Designing a minibinder against a putative bacterial acetyltransferase

The target is a putative acetyltransferase from bacteria, and the binder is a 66-residue minibinder.

Target sequence: MRLVPLRPEHAPELHRLAEPGVLEHYTHSPEDESLEAFAVWMERIYFGRANKWPFAVQSVATGELVGATSFMDIRLDDRALEIGSTWYGRRFQGTTVNPEAKYLQLRHAFEELGMRRVQLKTSTENVQSQRAIEKLGAVREGVLRNYQLRMNGLSRDTVIYSITDTEWPAVKERLEARLRAASNREIR

Starting binder sequence: DDLWEAIEKYKKEALALIKALNAEMRKAAEEGDFEKAEEVYRLIKKVAKEGSKQLNKMQKEYYKSP

Predicted structure:
Amino acid sequence: MRLVPLRPEHAPELHRLAEPGVLEHYTHSPEDESLEAFAVWMERIYFGRANKWPFAVQSVATGELVGATSFMDIRLDDRALEIGSTWYGRRFQGTTVNPEAKYLQLRHAFEELGMRRVQLKTSTENVQSQRAIEKLGAVREGVLRNYQLRMNGLSRDTVIYSITDTEWPAVKERLEARLRAASNREIR
Amino acid sequence: DDLWEAIEKYKKEALALIKALNAEMRKAAEEGDFEKAEEVYRLIKKVAKEGSKQLNKMQKEYYKSP
Repeated sequence: MRLVPLRPEHAPELHRLAEPGVLEHYTHSPEDESLEAFAVWMERIYFGRANKWPFAVQSVATGELVGATSFMDIRLDDRALEIGSTWYGRRFQGTTVNPEAKYLQLRHAFEELGMRRVQLKTSTENVQSQRAIEKLGAVREGVLRNYQLRMNGLSRDTVIYSITDTEWPAVKERLEARLRAASNREIR
Repeated sequence: DDLWEAIEKYKKEALALIKALNAEMRKAAEEGDFEKAEEVYRLIKKVAKEGSKQLNKMQKEYYKSP
């Protein structure tokens, strides 16, 4: 996998990946199934947002896009950021795509940007995302009650996790071993 | 592309400066020079505010280009 800057021109390919249910845990979703509604949604979620740097996730092997993610809530003075606004096409969910993309983001944040903290948030209702974050080795910090309003007016409770710079070497070792094990199974 | 590389370089340089200022602030506090520590703290806040503003400007310019 590699991360490339997300651009509006990626919308047609990403739209084809956004099958029903893929975005079910977002507080905002496209108004309908059209490419136009999807492009408007991408504009709202990803582009022109302060302290947010969105990426398309791309397969190196095929050149195809498999999803999107971002650095967000960037606080330069505290050297902290969040990894969020993440989704993958259904056929890439439950694969090594997510752990590989997280590895690339975490490595960049800690080793290139010198961040002290990377946080991840997900809905209390998104058990799949919670399990994926915990498997990275992130520390669960708590539940943020009534954290966001959804478009339907209902409140969303959010679980917050973090990885710190002092924890990153151990998290890195575990992720690299996990990704090596997955690659060896494909070869064998 | 060149503009994306300039954004990445600017991010790294701004964060490296803030990291160095964090170390300077800690050293001043450990030496009991709390007036210096507060001065460095205020500089960190100024650098971070100006850095965020510049990065948002560069991001807007990046998305204007085809």

All structures and outcomes described here were computed by a structure prediction model; none were measured in an assay.

Step 1. The first mutation was I18V, in helix 1 of the binder, where I18 packed against L76, D77 and R79 of the target. The variant outperformed the starting design in silico and became the best design so far. V18 kept all three contacts, while binder N56, in helix 2, lost its packing on target A50 and its hydrogen bond to the backbone of N51. The contacts therefore don't explain the gain; they show only that a slightly smaller aliphatic side chain was enough here.

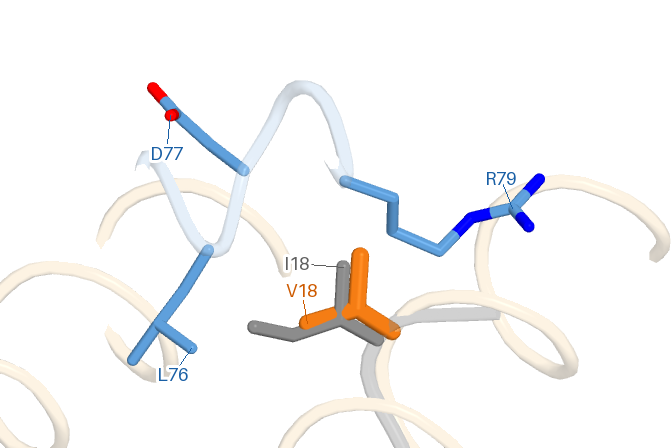
Close-up of I18V, with the old side chain in gray, the new one in orange and target residues L76, D77 and R79 in blue. The close-ups each come from a single predicted structure, whose polar contacts are dashed; some don't hold up in repeat predictions, and the text doesn't count them.

Step 2. L55D changed a helix 2 residue whose leucine packed on W53 and L76 of the target. The mutation was predicted to be strongly deleterious, and the best design so far stayed as it was. The model no longer placed the binder with confidence, so no new contacts can be read. A likely reason is that a negatively charged side chain is poorly suited to a spot lined by a tryptophan and a leucine.

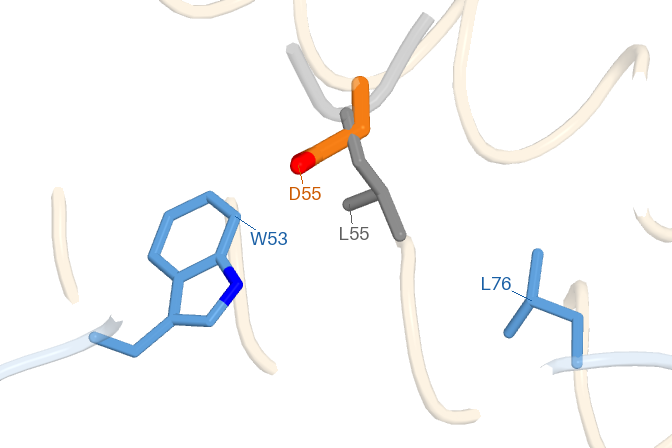
Close-up of L55D, laid onto the earlier design's pose, with target residues W53 and L76.

Step 3. D1N/K45H/L55Y/N56T combined a change in the N-terminal loop with three in helix 2. D1 had no steady contact with the target, K45 packed on D77 and formed a salt bridge with it, L55 packed on W53 and L76, and N56 only grazed A50 and N51. The combination underperformed by a wide margin in silico and was dropped. Its binding pose was too uncertain to interpret. Histidine is mostly uncharged at neutral pH, so a weakened attraction to D77 may have contributed, but the four mutations can't be separated.

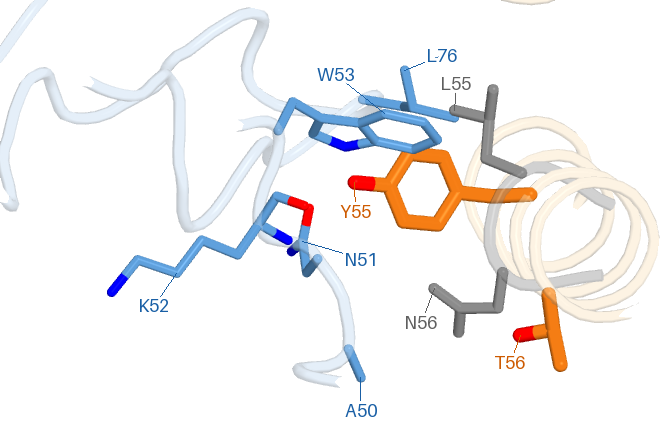
Close-up of L55Y and N56T, laid onto the earlier design's pose, with target residues A50, N51, K52, W53 and L76.

Step 4. W4M/L15W/N22W/G51I altered three positions in helix 1 and one in helix 2. W4 packed on target residues P5, W53 and F55, and L15 on L76, R79, L113 and M115; N22 made slight contact with D77 and R79, and G51 with L76. The modelled interface deteriorated badly, leaving the best design so far in place. The binder settled into a different pose, in which M4 and I51 had no steady contacts, W15 packed on R79 and G114, and W22 on W53, I74 and L76. Two added tryptophans were perhaps too bulky for the original arrangement.

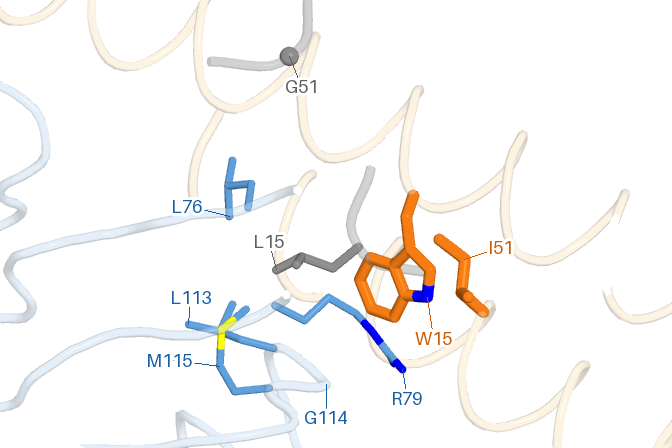
Close-up of L15W and G51I, with target residues L76, R79, L113, G114 and M115.

Step 5. E8L/K11R/I44M/N56Q touched both helices. In helix 1, E8 hydrogen-bonded to target H108 and K11 packed on W53 and I74; in helix 2, I44 packed on D77 and N56 lightly touched A50 and N51. This set underperformed in silico and was not kept. L8 had no steady contact, R11 kept only W53, M44 and Q56 made only slight contacts, and binder residues W4, V18 and Q59 each lost a contact as well. Leucine cannot hydrogen-bond to H108 through its side chain, which may be part of the cause.

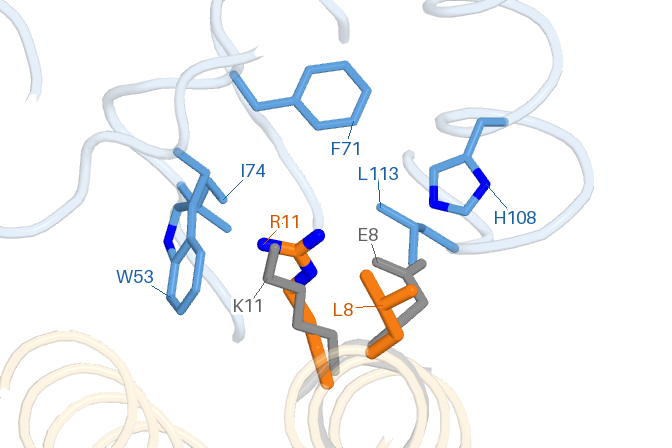
Close-up of K11R and E8L, with target residues W53, F71, I74, H108 and L113.

Step 6. I7Y was made alone in helix 1, where I7 packed on target W53. It was predicted to be deleterious, so I7 was retained. Y7 still packed on W53 and even hydrogen-bonded to it, and binder N56 regained its contacts with A50 and N51, but binder L55 no longer packed on W53. The larger tyrosine may have taken L55's place there, though the contacts alone don't settle why the variant fell behind.

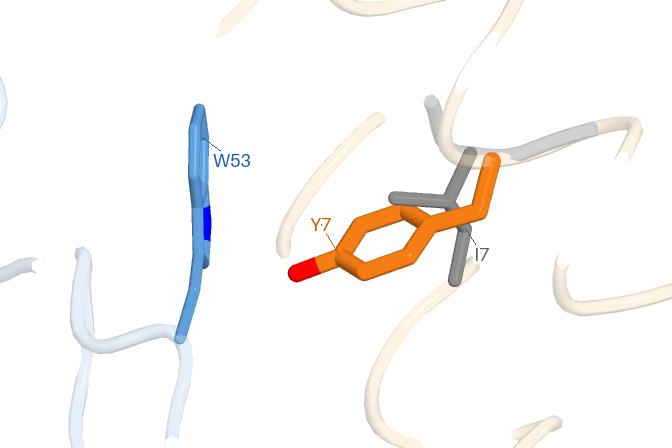
Close-up of I7Y, with target residue W53.

Step 7. L15Y was another single mutation in helix 1, at the leucine packed among L76, R79, L113 and M115 of the target. In silico it fell far behind the best design so far, which remained unchanged. Y15 kept L76, L113 and M115 but lost its packing on R79, and binder L55 lost L76, even as N56 recovered its contacts with A50 and N51. Tyrosine is both larger and more polar than leucine, which probably suits this mostly hydrophobic spot less well.

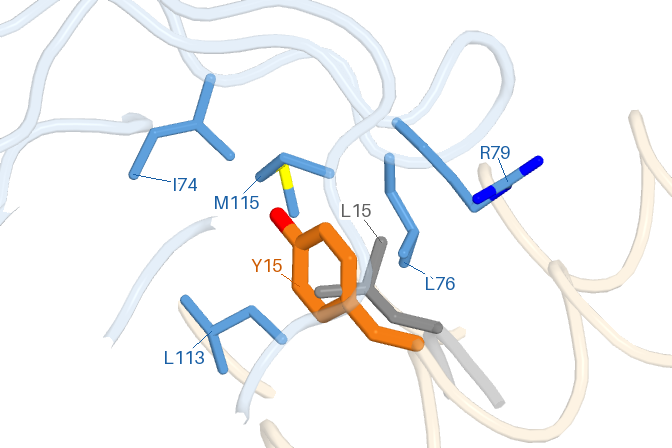
Close-up of L15Y, with target residues I74, L76, R79, L113 and M115.

Step 8. E8D/L15V/L55K/Q59N shortened three side chains and put a lysine at position 55. E8 hydrogen-bonded to target H108, L15 packed on L76, R79, L113 and M115, and L55 on W53 and L76; Q59, in helix 2, packed on W53 and hydrogen-bonded to the backbones of R49 and K52. The set was predicted to be strongly deleterious and was set aside, with no dependable pose to examine. A charge at position 55, beside W53 and L76, is a plausible culprit given L55D, but the other three mutations can't be cleared.

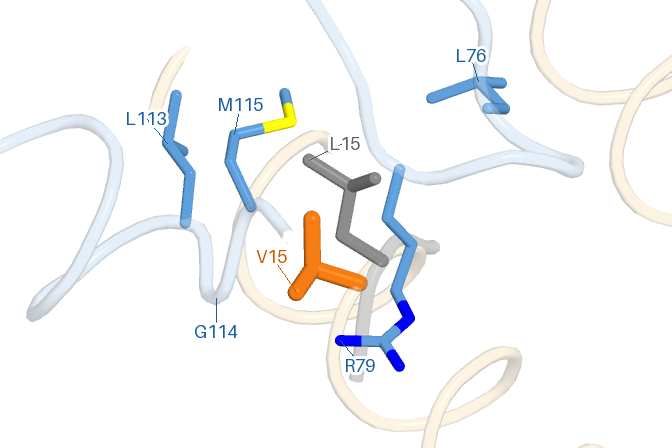
Close-up of L15V, laid onto the earlier design's pose, with target residues L76, R79, L113, G114 and M115.

Step 9. A14V/K19R/N22Q/A28L all fell in helix 1. A14 and A28 had no steady contact with the target, K19 packed on R79 despite the like charge, and N22 only brushed D77 and R79. The modelled interface improved, and all four mutations were carried forward in a new best design so far. Q22 hydrogen-bonded to R79 and to the backbone of D77, R19 behaved as K19 had, V14 lightly touched L76, and L28 touched nothing. Elsewhere, N56 regained A50 and N51 and Q59 gained a hydrogen bond to W53, while W4 lost W53 and F55 and I7 lost W53. The longer reach of glutamine may have helped, but the gain belongs to the set.

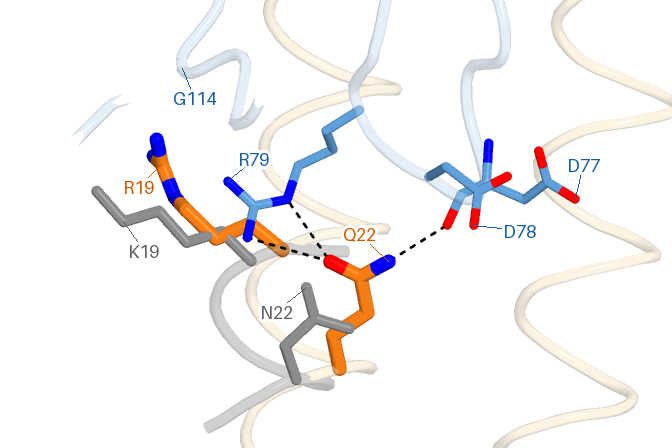
Close-up of N22Q and K19R, with target residues D77, D78, R79 and G114.

Step 10. E8Y/L15F/V18F/N56G placed three aromatic rings in helix 1 and a glycine in helix 2. E8 now made only slight contact with target H108; L15 packed on L76, R79, L113 and M115, V18 on D77 and R79, and N56 on A50, with a hydrogen bond to the backbone of N51. The variant ranked far below the best design so far, which was kept. No trustworthy pose emerged. Crowding by the larger rings is one possible reason, as is the loss of N56's side chain.

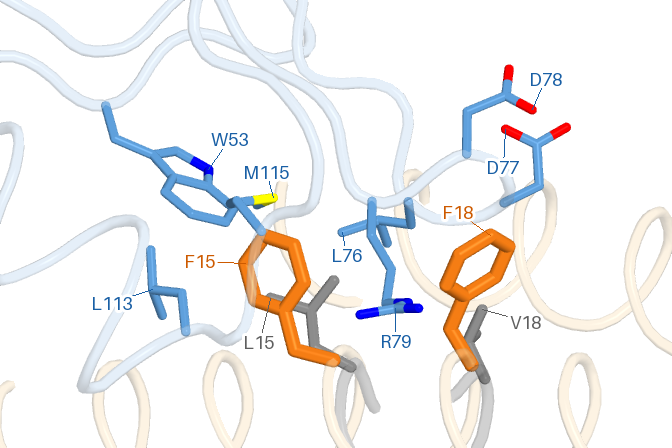
Close-up of L15F and V18F, laid onto the earlier design's pose, with target residues W53, L76, D77, D78, R79, L113 and M115.

Step 11. Q59N shortened a helix 2 side chain that hydrogen-bonded to target W53 and to the backbone of K52. The mutation was predicted to be neutral, and Q59 was kept. N59 only lightly touched K52 and W53, while binder L55 now packed on W53. That the hydrogen bonds could go at no visible cost suggests that they contributed little to the prediction, or that L55 made up for them.

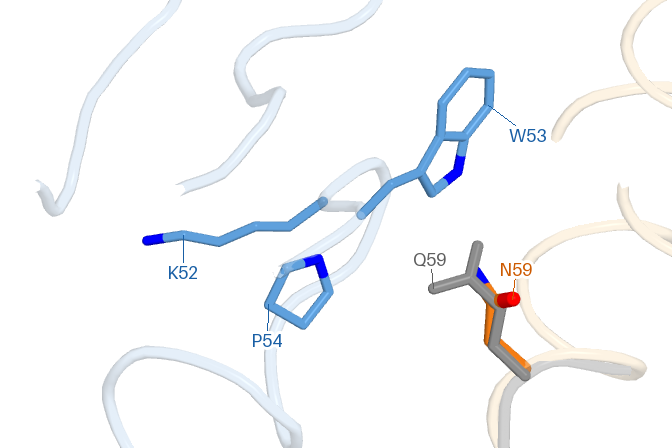
Close-up of Q59N, with target residues K52, W53 and P54.

Step 12. L55V returned to helix 2, where L55 now made only slight contact with target W53 and L76. It performed on a par with the best design so far, which was left unchanged. V55 packed on W53 and binder E8 regained its hydrogen bond to H108, while Q59 lost its bond to W53. Valine is smaller than leucine but just as nonpolar, which probably explains why it was tolerated where aspartate was not.

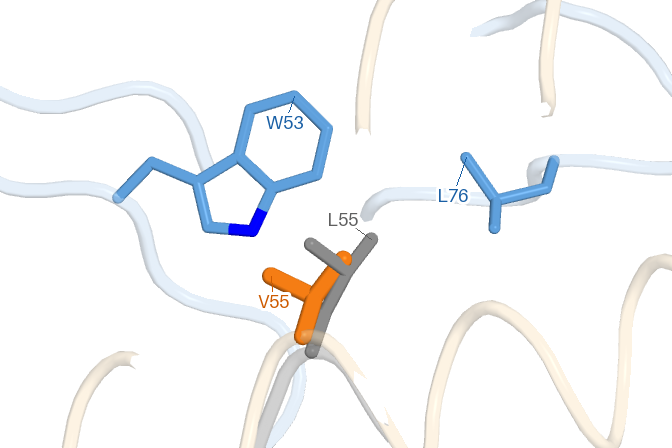
Close-up of L55V, with target residues W53 and L76.

Step 13. K12P/I44V/N56H/Y62F spanned both helices. K12 formed a salt bridge with target E112, I44 packed on D77, and N56 packed on A50 and hydrogen-bonded to the backbone of N51; Y62 packed on P5 and R7, with its own backbone hydrogen-bonded to R7. The modelled interface deteriorated sharply, and none of the four was adopted. The pose was too doubtful to yield contacts. Proline tends to disrupt helices and also removes K12's charge, making it a reasonable suspect, though not a proven one.

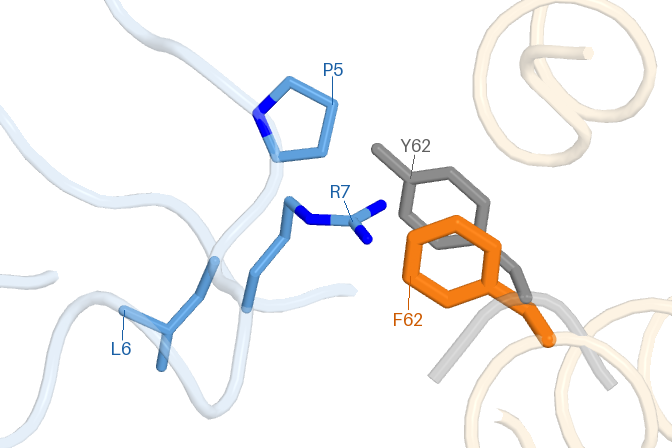
Close-up of Y62F, with target residues P5, L6 and R7.

Step 14. E8L/R19S/Q59F/S65V changed two positions in helix 1, one in helix 2 and one in the C-terminal loop. E8 lightly touched target H108, R19 packed on R79, Q59 hydrogen-bonded to W53 and to the backbone of K52, and the backbone of S65 hydrogen-bonded to R7. The combination was predicted to be severely deleterious, and the best design so far stood. With no reliable pose, the cause stays open; the loss of polar side chains at three contacting positions may have played a part.

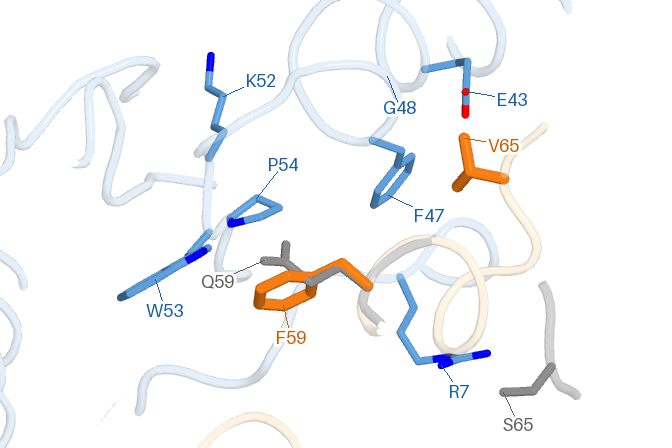
Close-up of Q59F and S65V, laid onto the earlier design's pose, with target residues R7, E43, F47, G48, K52, W53 and P54.

Step 15. E24L changed a helix 1 residue with no steady contact with the target. The prediction was neutral, and E24 was retained. L24 made no steady contact either, which fits a position away from the interface.

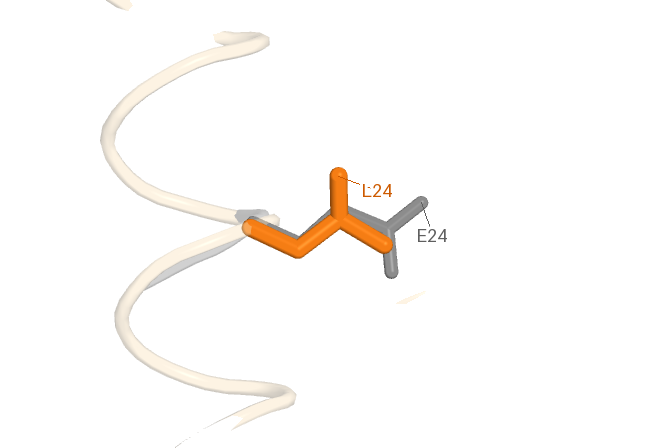
Close-up of E24L, where no target residue is close enough to be drawn.

Step 16. K11L/V18I/R19K/N56D reversed two earlier mutations and added two new ones. K11 packed on target W53, V18 on D77 and R79, R19 on R79, and N56 on A50, with a hydrogen bond to the backbone of N51. The set was neither better nor worse in silico, so the best design so far was kept. L11 moved to L113, I18 packed on L76 and R79, K19 matched R19, and D56 only grazed A50. W4 regained W53 and F55 and I7 regained W53, but Q59, Y63 and S65 each lost a contact, so gains and losses may simply have balanced.

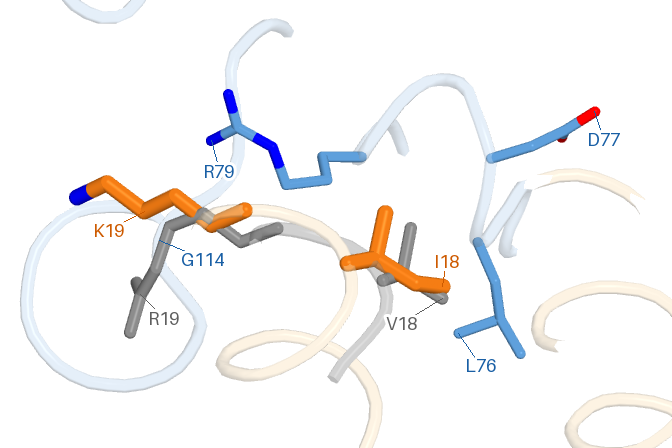
Close-up of V18I and R19K, with target residues L76, D77, R79 and G114.

Step 17. L15F/A48S/L55I/Y62E changed one residue in helix 1 and three in helix 2. L15 packed on target L76, R79, L113 and M115, A48 on L76 and D77, and L55 lightly on W53 and L76; Y62 packed on P5 and R7, with a backbone hydrogen bond to R7. The variant underperformed in silico and was not carried forward. F15 added W53 to its contacts, S48 gained a hydrogen bond to the backbone of D77, and I55 packed on W53. E62 formed a salt bridge with R7 but lost P5 and the backbone hydrogen bond. Losing the aromatic ring beside P5 may have outweighed the new salt bridge, though the set can't be untangled.

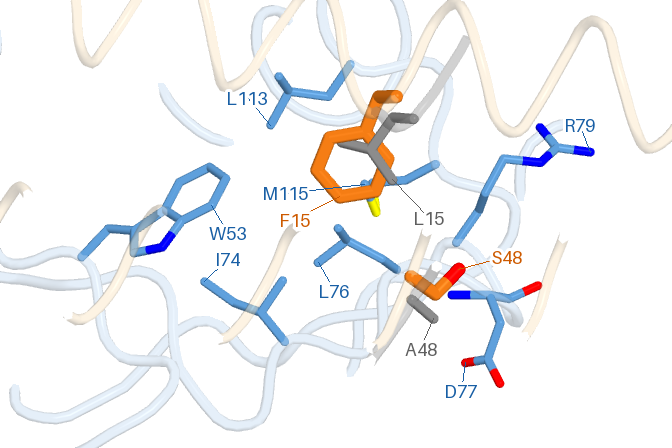
Close-up of L15F and A48S, with target residues W53, I74, L76, D77, R79, L113 and M115.

Step 18. K11I/R19H/S52V/L55Q again mixed the two helices. K11 packed on target W53 and R19 on R79, while S52 made slight contact with N51 and L76, and L55 with W53 and L76. The set was predicted to be deleterious, and the best design so far was retained. Yet contacts increased: I11 packed on W53 and L76, V52 on N51 and L76, and Q55 packed on W53 and hydrogen-bonded to it and to N51, while H19 still packed on R79. Q59 lost its bond to W53, but the contacts as a whole don't explain the result.

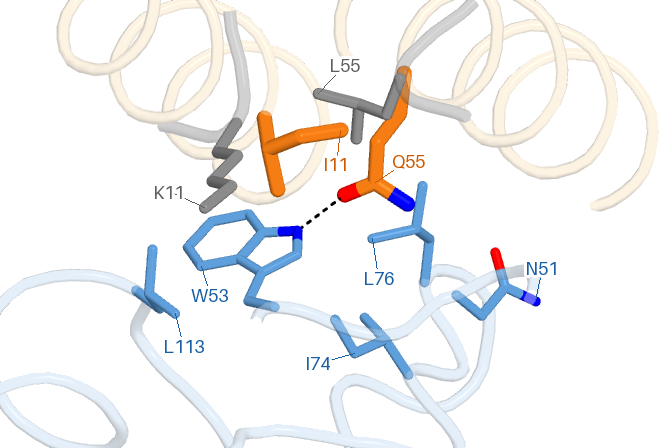
Close-up of L55Q and K11I, with target residues N51, W53, I74, L76 and L113.

The overall best was the design from step 9, which carries I18V/A14V/K19R/N22Q/A28L relative to the start. It was predicted to be far better than the starting design, with a confidently modelled interface.

Final binder sequence: DDLWEAIEKYKKEVLALVRALQAEMRKLAEEGDFEKAEEVYRLIKKVAKEGSKQLNKMQKEYYKSP

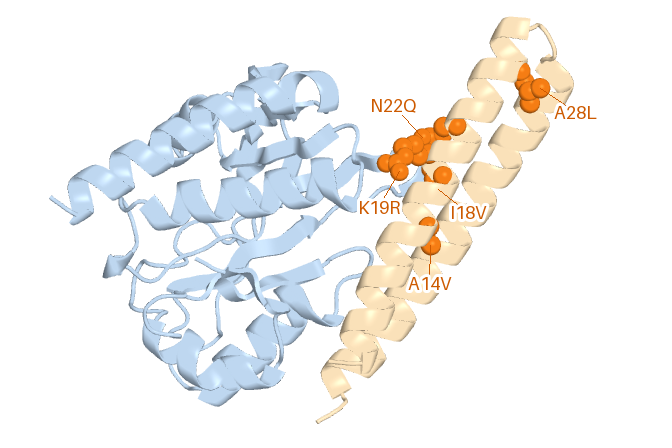
The whole final complex, with the target in pale blue, the binder in pale orange and the side chains that differ from the start as orange spheres.

What this target wants from a binder

The predictions favor a nonpolar core flanked by matched charges. At the center, binder L15 sits among target L76, R79, L113 and M115. Leucine is the best choice seen there: tyrosine alone was far worse, and valine, phenylalanine and tryptophan appeared only in sets that lost ground. Position 18, beside D77 and R79, suits a small aliphatic residue, with valine ahead of isoleucine when tested alone. Position 55, near W53 and L76, accepts leucine or valine but not aspartate, and lysine there also came with a poor result.

Around this core, the model pairs binder K12 with target E112 and K45 with D77. Both lysines are worth keeping, although they were replaced only within larger sets. Glutamine at position 22 can reach D77 and R79 and arrived with an improvement, but was never tested alone. Y62, against P5 and R7, also looks worth keeping, on similarly indirect evidence. Position 59 is more forgiving, since asparagine did as well as glutamine.

The predictions advise against charge at position 55, tyrosine at positions 7 or 15, and, more tentatively, proline within helix 1 or several bulky aromatics added at once. They also warn against counting contacts: some variants gained hydrogen bonds or packing and still fell behind.